# Designing a minibinder against a HypC/HybG/HupF family chaperone

The target is a HypC/HybG/HupF family hydrogenase formation chaperone from the TACK group.

Target sequence: MCLGVPARVLRVKEDLAVVDYGGGVIKEVDASIVPDIKPGDYVIVHAGIIIAKIDEEEAMEMIKALRELRALLDRL

Starting binder: DEEIVERILRLFRKLLYFQLRTIFRRIGGGDEDREEEIERITERITDVIVEDMREEFYAILREEGGAEAPRGIRDLVLYFLRQFDLL

Backbone model:
Amino acid sequence: MCLGVPARVLRVKEDLAVVDYGGGVIKEVDASIVPDIKPGDYVIVHAGIIIAKIDEEEAMEMIKALRELRALLDRL
Amino acid sequence: DEEIVERILRLFRKLLYFQLRTIFRRIGGGDEDREEEIERITERITDVIVEDMREEFYAILREEGGAEAPRGIRDLVLYFLRQFDLL
């Protein structure tokens, strides 16, 4: 199943984007496949590649859910 | 502990639902007349996946009860995060 990690785009330069996964985890990813990626966009990243844009409300819900899952892992 | 397992499943359900809905909306070409069908299909597929996950978590609770269950639960969460490319 080809799902990915939600993130917010901070900067774009040519075929690359710098994204924030939340909690200060910032990485550079491939932005060459989805057209018109802009700063402020919310995206799904799979294997270091942006594969889709998502709307802000859905993105924030997914980011919150993933953060809560990771916090539960730390307590287990 | 069943409470922790159900919380984990609720969080995974949310992640799966929104991502699957995004995928199905793109396949449907963005036609708003199909939105009810897309939500129904998304919900059905999400429920199937989550129910399969629930069975695996509860198998750990039955087999590893007591002190070892938290480790088994942690390992299974990591397994699903990897399978869904959420790491």

Every structure and every shift in binding described here comes from computation, not from measurement.

## Trial 1: R21→H, D85→L, L86→Q

What happens when the binder takes R21→H in helix 1, with D85→L and L86→Q in its tail?

Prediction: The effect is negative. Originally, R21 forms a salt bridge with target E58, D85 hydrogen-bonds to target H46, and the L86 backbone bonds to target R70. The variant cannot be placed reliably, so the cause stays open.

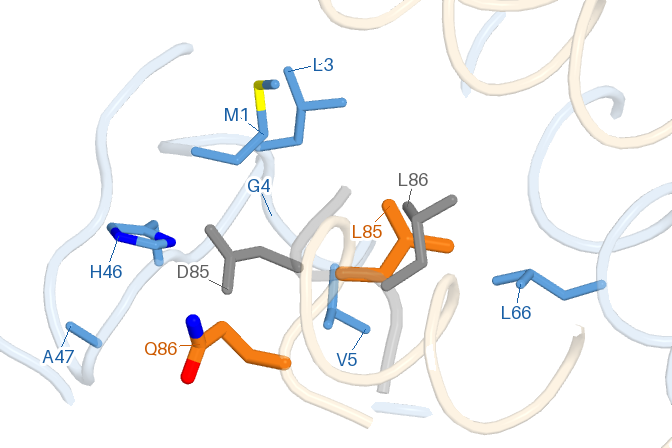
D85→L and L86→Q near target H46 and L66, with old side chains gray, new ones orange and target residues blue. These views use one predicted model apiece and draw its polar contacts as dashes; the text goes by what most predictions agree on, which may be fewer bonds.

## Trial 2: K14→Q, F18→Y, R74→S

How does the binder fare with K14→Q and F18→Y in helix 1, plus R74→S in helix 3?

Prediction: It scores below the start. Q14 trades a salt bridge with target E61 for hydrogen bonds and packing on target A65. Y18 keeps the ring's contacts with target E58, E61 and M62, while S74 keeps target L76 but loses L73. Lost charge pairing or lost packing could be responsible.

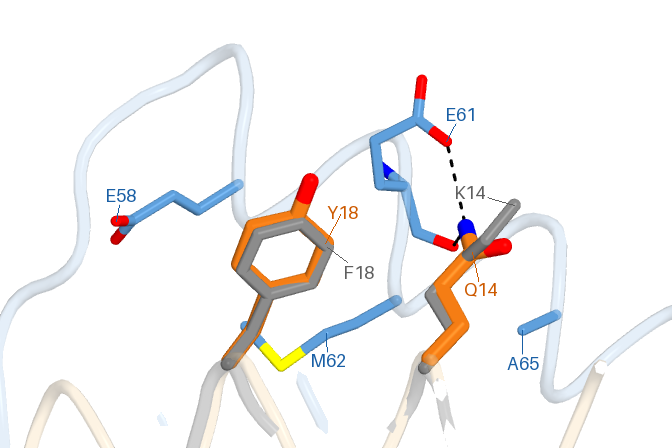
F18→Y and K14→Q beside target E58, E61, M62 and A65.

## Trial 3: F18→W, Q19→D

What do the helix 1 neighbours F18→W and Q19→D do together?

Prediction: The predicted loss is large, and no dependable pose emerges. Q19 ordinarily packs against target L3, I44 and M62 and hydrogen-bonds to the target's G4 backbone. Aspartate may bring charge into a greasy patch, or tryptophan may be too bulky.

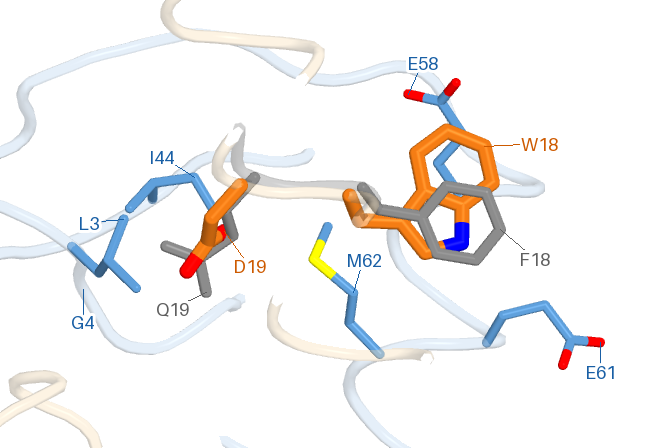
Q19→D and F18→W near target L3, G4, I44 and M62, with the variant laid onto the earlier pose.

## Trial 4: R7→F, L15→Y, R25→H

What follows from R7→F, L15→Y and R25→H along helix 1?

Prediction: They are predicted to weaken binding greatly. At the start, R7 rests on target L72, L15 sits among target M62, A65 and L66, and R25 pairs with target E58. Tyrosine might crowd the leucine's site, but the variant's placement is too uncertain to tell.

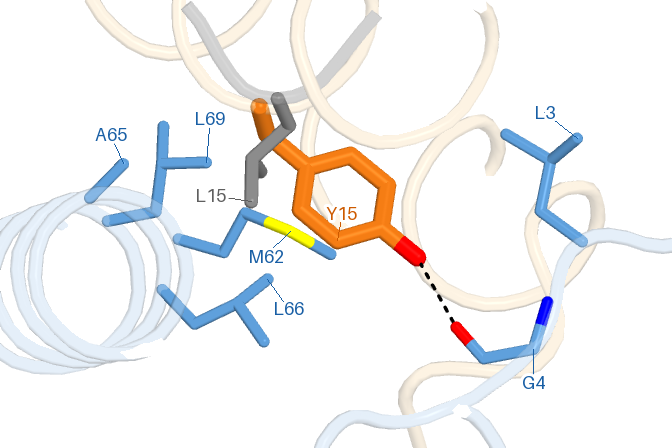
L15→Y near target M62, A65, L66 and L69.

## Trial 5: T22→L, R74→N, D85→E

Where do T22→L in helix 1, R74→N in helix 3 and D85→E in the tail leave the binder?

Prediction: It comes out behind. N74 and E85 keep their predecessors' partners, but L22 only grazes target I44 and I54, whereas threonine packed on I54. Binder K14 and Q19 also lose packing, suggesting a poorer fit for helix 1.

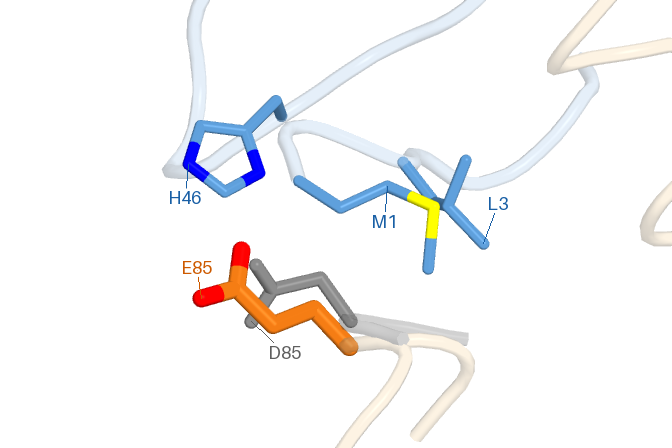
D85→E beside target H46, M1 and L3.

## Trial 6: R21→A

What does R21→A in helix 1 do alone?

Prediction: It scores about level, and the start remains the running best. Alanine gives up the salt bridge with target E58, so that bridge appears dispensable, perhaps because binder R25 also pairs with E58.

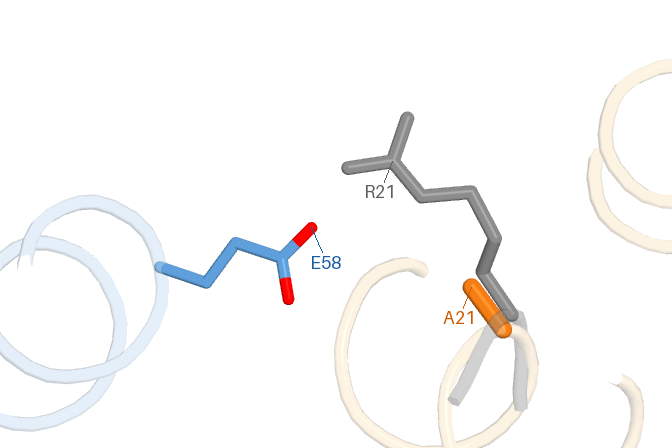
R21→A opposite target E58.

## Trial 7: I23→A, I73→E

What comes of I23→A in helix 1 with I73→E in helix 3?

Prediction: The effect is strongly negative, and the binder finds no trustworthy position. I23 only brushed target C2 and L3, while I73 packed on target L76. A charge at that hydrophobic contact is a plausible, unproven cause.

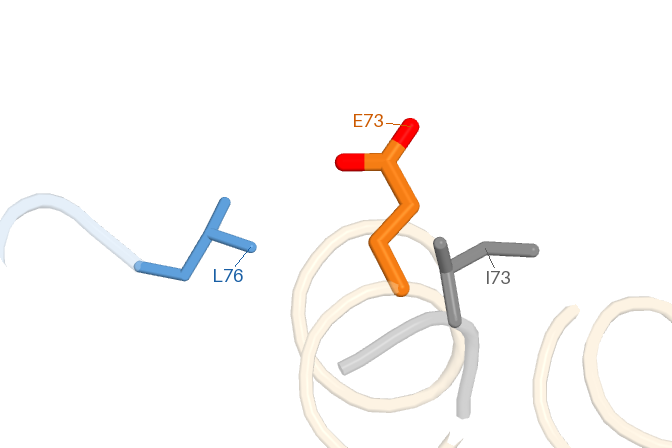
I73→E beside target L76.

## Trial 8: K14→I, Q83→E

How do K14→I in helix 1 and Q83→E in helix 3 compare with the start?

Prediction: They bring a predicted gain, and both enter the running best. I14 cannot form lysine's salt bridge, but packs on target E61 and A65. E83 loses a faint contact with target M1. The hydrophobic packing at 14 is the likelier contributor, though neither change is tried alone.

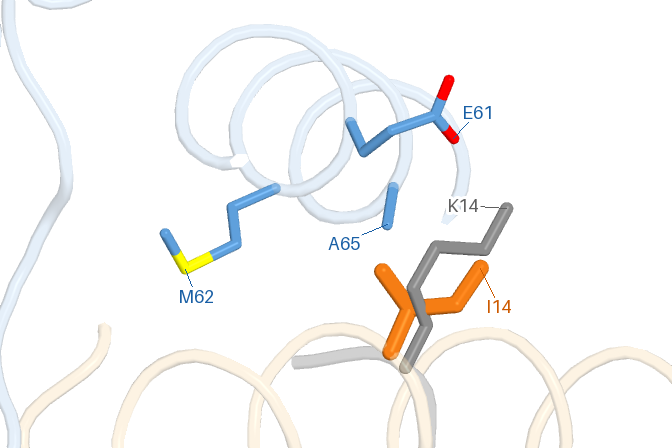
K14→I against target E61, M62 and A65.

## Trial 9: R21→S, L87→F

What about R21→S in helix 1 with L87→F at the binder's tip?

Prediction: The pair scores below the running best. S21 drops the bridge to target E58, F87 skims target V5 as leucine did, and binder L86 loses its backbone bond to target R70. Since alanine at 21 was tolerated, the missing bridge alone seems an unlikely explanation.

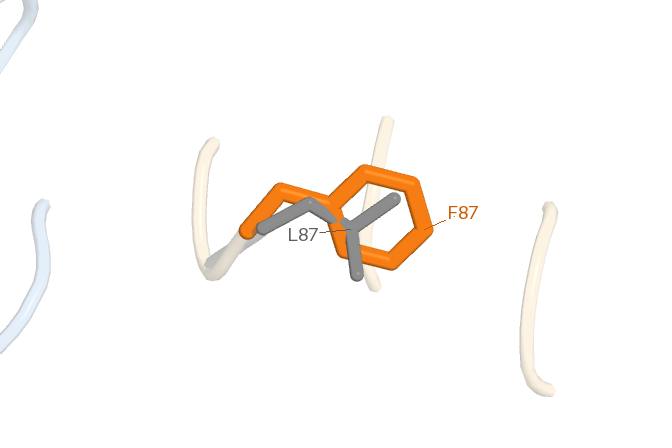
L87→F, with no target residue close enough to draw.

## Trial 10: F18→Y, R26→Q

How does helix 1 respond to F18→Y with R26→Q?

Prediction: The effect is about neutral, and neither change is kept. Y18 covers target E58, E61 and M62 as phenylalanine did, and Q26 preserves arginine's hydrogen bond to the target's I51 backbone.

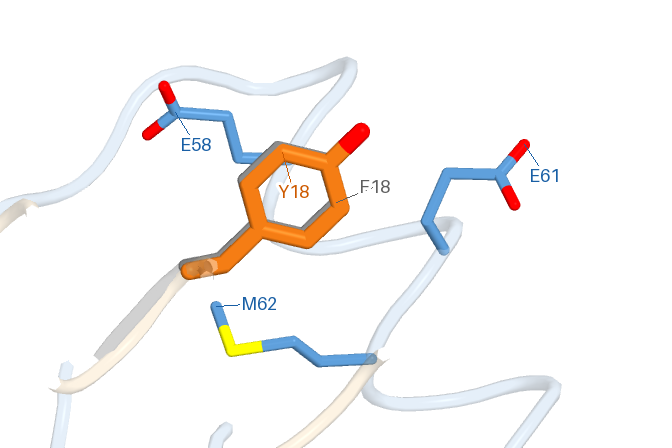
F18→Y over target E58, E61 and M62.

## Trial 11: F18→Y, I23→A, D85→G

And if F18→Y comes with I23→A in helix 1 and D85→G in the tail?

Prediction: This variant comes out ahead and becomes the running best. Y18 now adds a hydrogen bond to target E61, A23 packs on target M1, and binder R26 gains packing on target I51. G85 leaves target H46, Q19 loses some packing, and R25 loses its salt bridge. The smaller side chains may let the binder settle differently, but the credit cannot be divided.

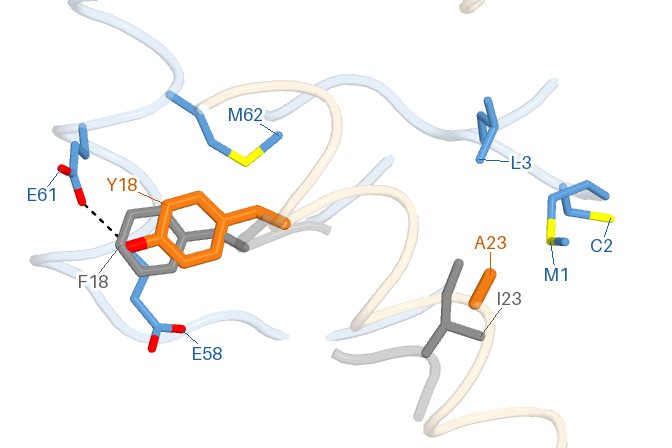
F18→Y and I23→A with target M1, C2, L3, E58, E61 and M62.

## Trial 12: A23→N

What does A23→N do in helix 1?

Prediction: It is predicted to weaken binding. Asparagine exchanges packing on target M1 for a hydrogen bond to the target's C2 backbone. Binder T22 and R25 regain contacts, but Y18's hydrogen bond and R26's packing disappear. The larger, polar side chain may nudge the helix out of place.

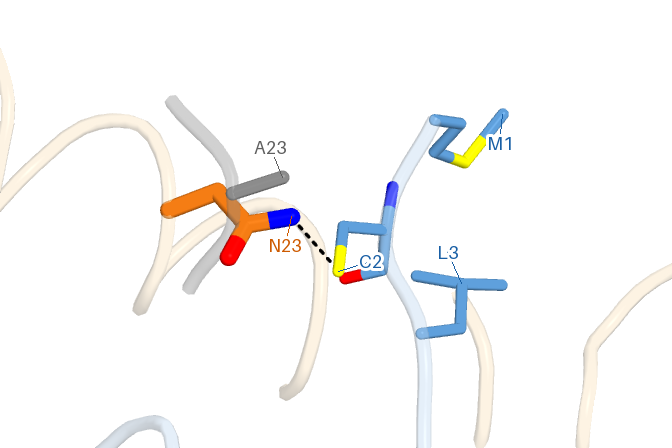
A23→N beside target M1, C2 and L3.

## Trial 13: R26→Q, F84→M

How do R26→Q in helix 1 and F84→M in helix 3 fare?

Prediction: The result is a predicted loss. Q26 still bonds to the target's I51 backbone but lacks the packing arginine has acquired there. M84 makes only glancing contact with target L3, where phenylalanine packed. Either could matter.

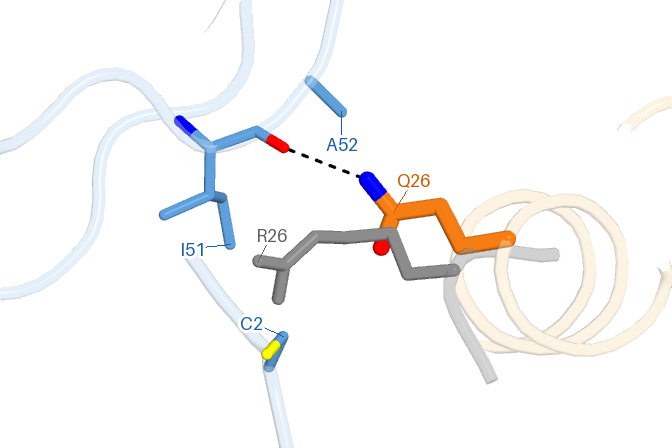
R26→Q near target C2, I51 and A52.

## Trial 14: L11→V, L20→I

What happens with the conservative helix 1 changes L11→V and L20→I?

Prediction: They score below the running best. V11 retains target A65, E68 and L69, and I20 gains packing on target M1. Other contacts shift both ways, with binder L15, R26 and L78 each losing some. Side chains that branch near the backbone may suit this helix less well, though the contacts do not settle it.

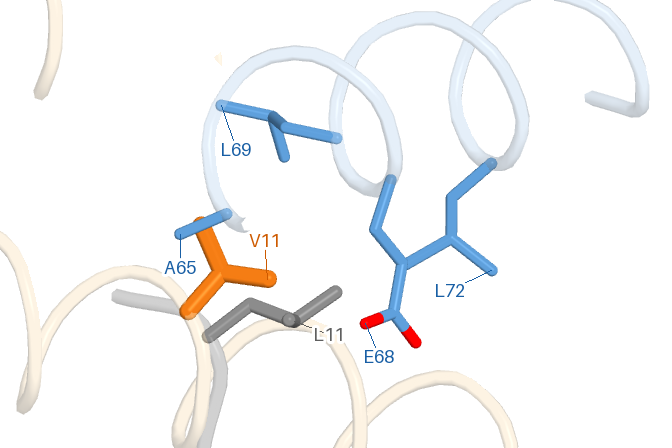
L11→V facing target A65, E68, L69 and L72.

## Trial 15: F24→L

What is the effect of F24→L in helix 1?

Prediction: It is negative. Phenylalanine packs on target M1, whereas leucine makes no lasting contact, probably for lack of reach. Binder R26 also loses its packing on target I51.

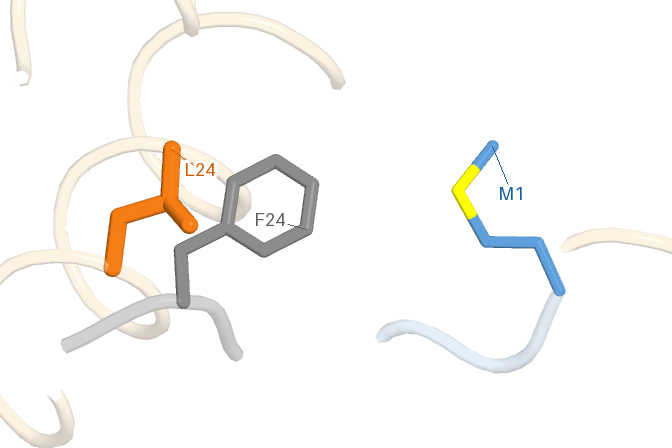
F24→L near target M1.

## Trial 16: L81→M

What about L81→M in helix 3?

Prediction: It is predicted to strengthen binding and joins the running best. Leucine only grazed target L66, L69 and L73. The longer, more flexible methionine packs on L69 and L73, and binder V77 now reaches L69 too. This fuller packing apparently outweighs the loss of binder L86's backbone bond to target R70.

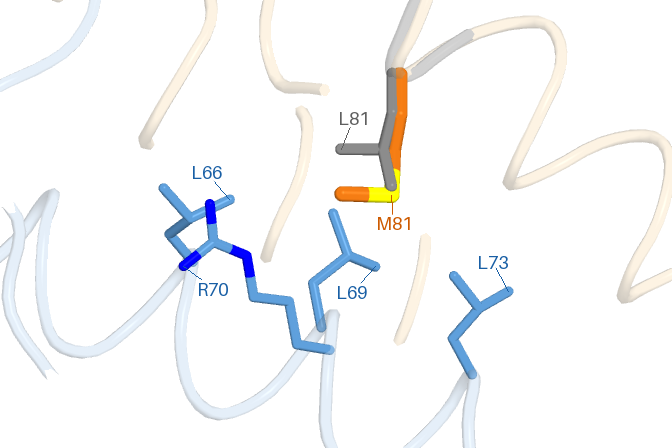
L81→M among target L66, L69, R70 and L73.

## Trial 17: V77→G, F84→M

How does helix 3 take V77→G with F84→M?

Prediction: The variant comes out behind. M84 keeps the packing on target L3, but G77 largely gives up valine's contacts with target L69 and L73, while binder I4 and I8 pick up others. Glycine probably leaves a gap and may loosen the helix.

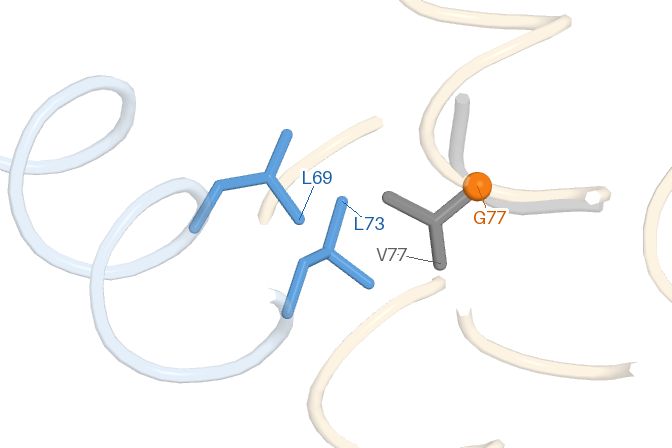
V77→G opposite target L69 and L73.

## Trial 18: R26→Q, E51→R

What do R26→Q in helix 1 and E51→R in helix 2 bring?

Prediction: They bring a predicted loss. Binder position 51 makes no stable target contact with either residue. Q26 again keeps the hydrogen bond but loses the packing on target I51, and binder Y18's bond to target E61 disappears. This suggests that arginine helps when it can also pack, although R26→Q is never tried alone.

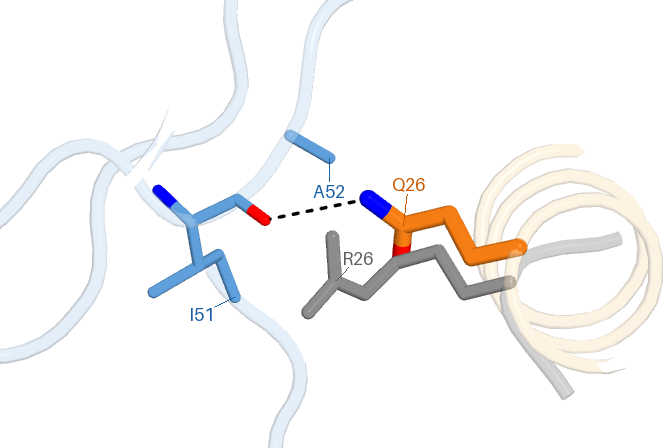
R26→Q near target I51 and A52, with the old binder laid onto the new pose.

## What this target wants

The overall best is the trial 16 design, carrying K14→I, F18→Y, I23→A, L81→M, Q83→E and D85→G. It scores far above the start, with a confidently predicted interface.

Final binder: DEEIVERILRLFRILLYYQLRTAFRRIGGGDEDREEEIERITERITDVIVEDMREEFYAILREEGGAEAPRGIRDLVLYFMREFGLL

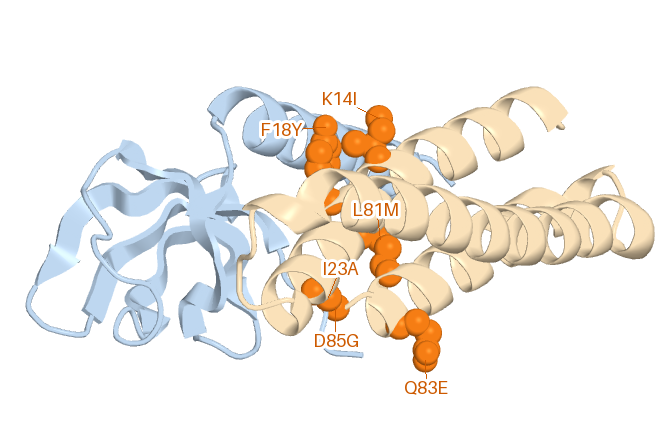
The final complex, with the target pale blue, the binder pale orange and changed side chains as orange spheres.

The predictions favor close hydrophobic packing along the target's M62–L76 helical face. Binder L11, F12, I14 and L15 supply it from helix 1, and V77, L78 and M81 from helix 3. Methionine at 81 is the only gain traced to a single change.

Near the target's N-terminus, they favor a small residue at binder position 23, phenylalanine at 24 and probably at 84, and Q19 bonded to the target's G4 backbone. The best design also uses Y18 and R26, which both pack and hydrogen-bond, at target E61 and I51 respectively.

Salt bridges from binder positions 14, 21 and 25 appear dispensable. The predictions disfavor asparagine at 23 and leucine at 24. Less certainly, since these changes came in groups, they argue against extra bulk at 15, tryptophan at 18, acidic residues at 19 or 73, and glycine at 77.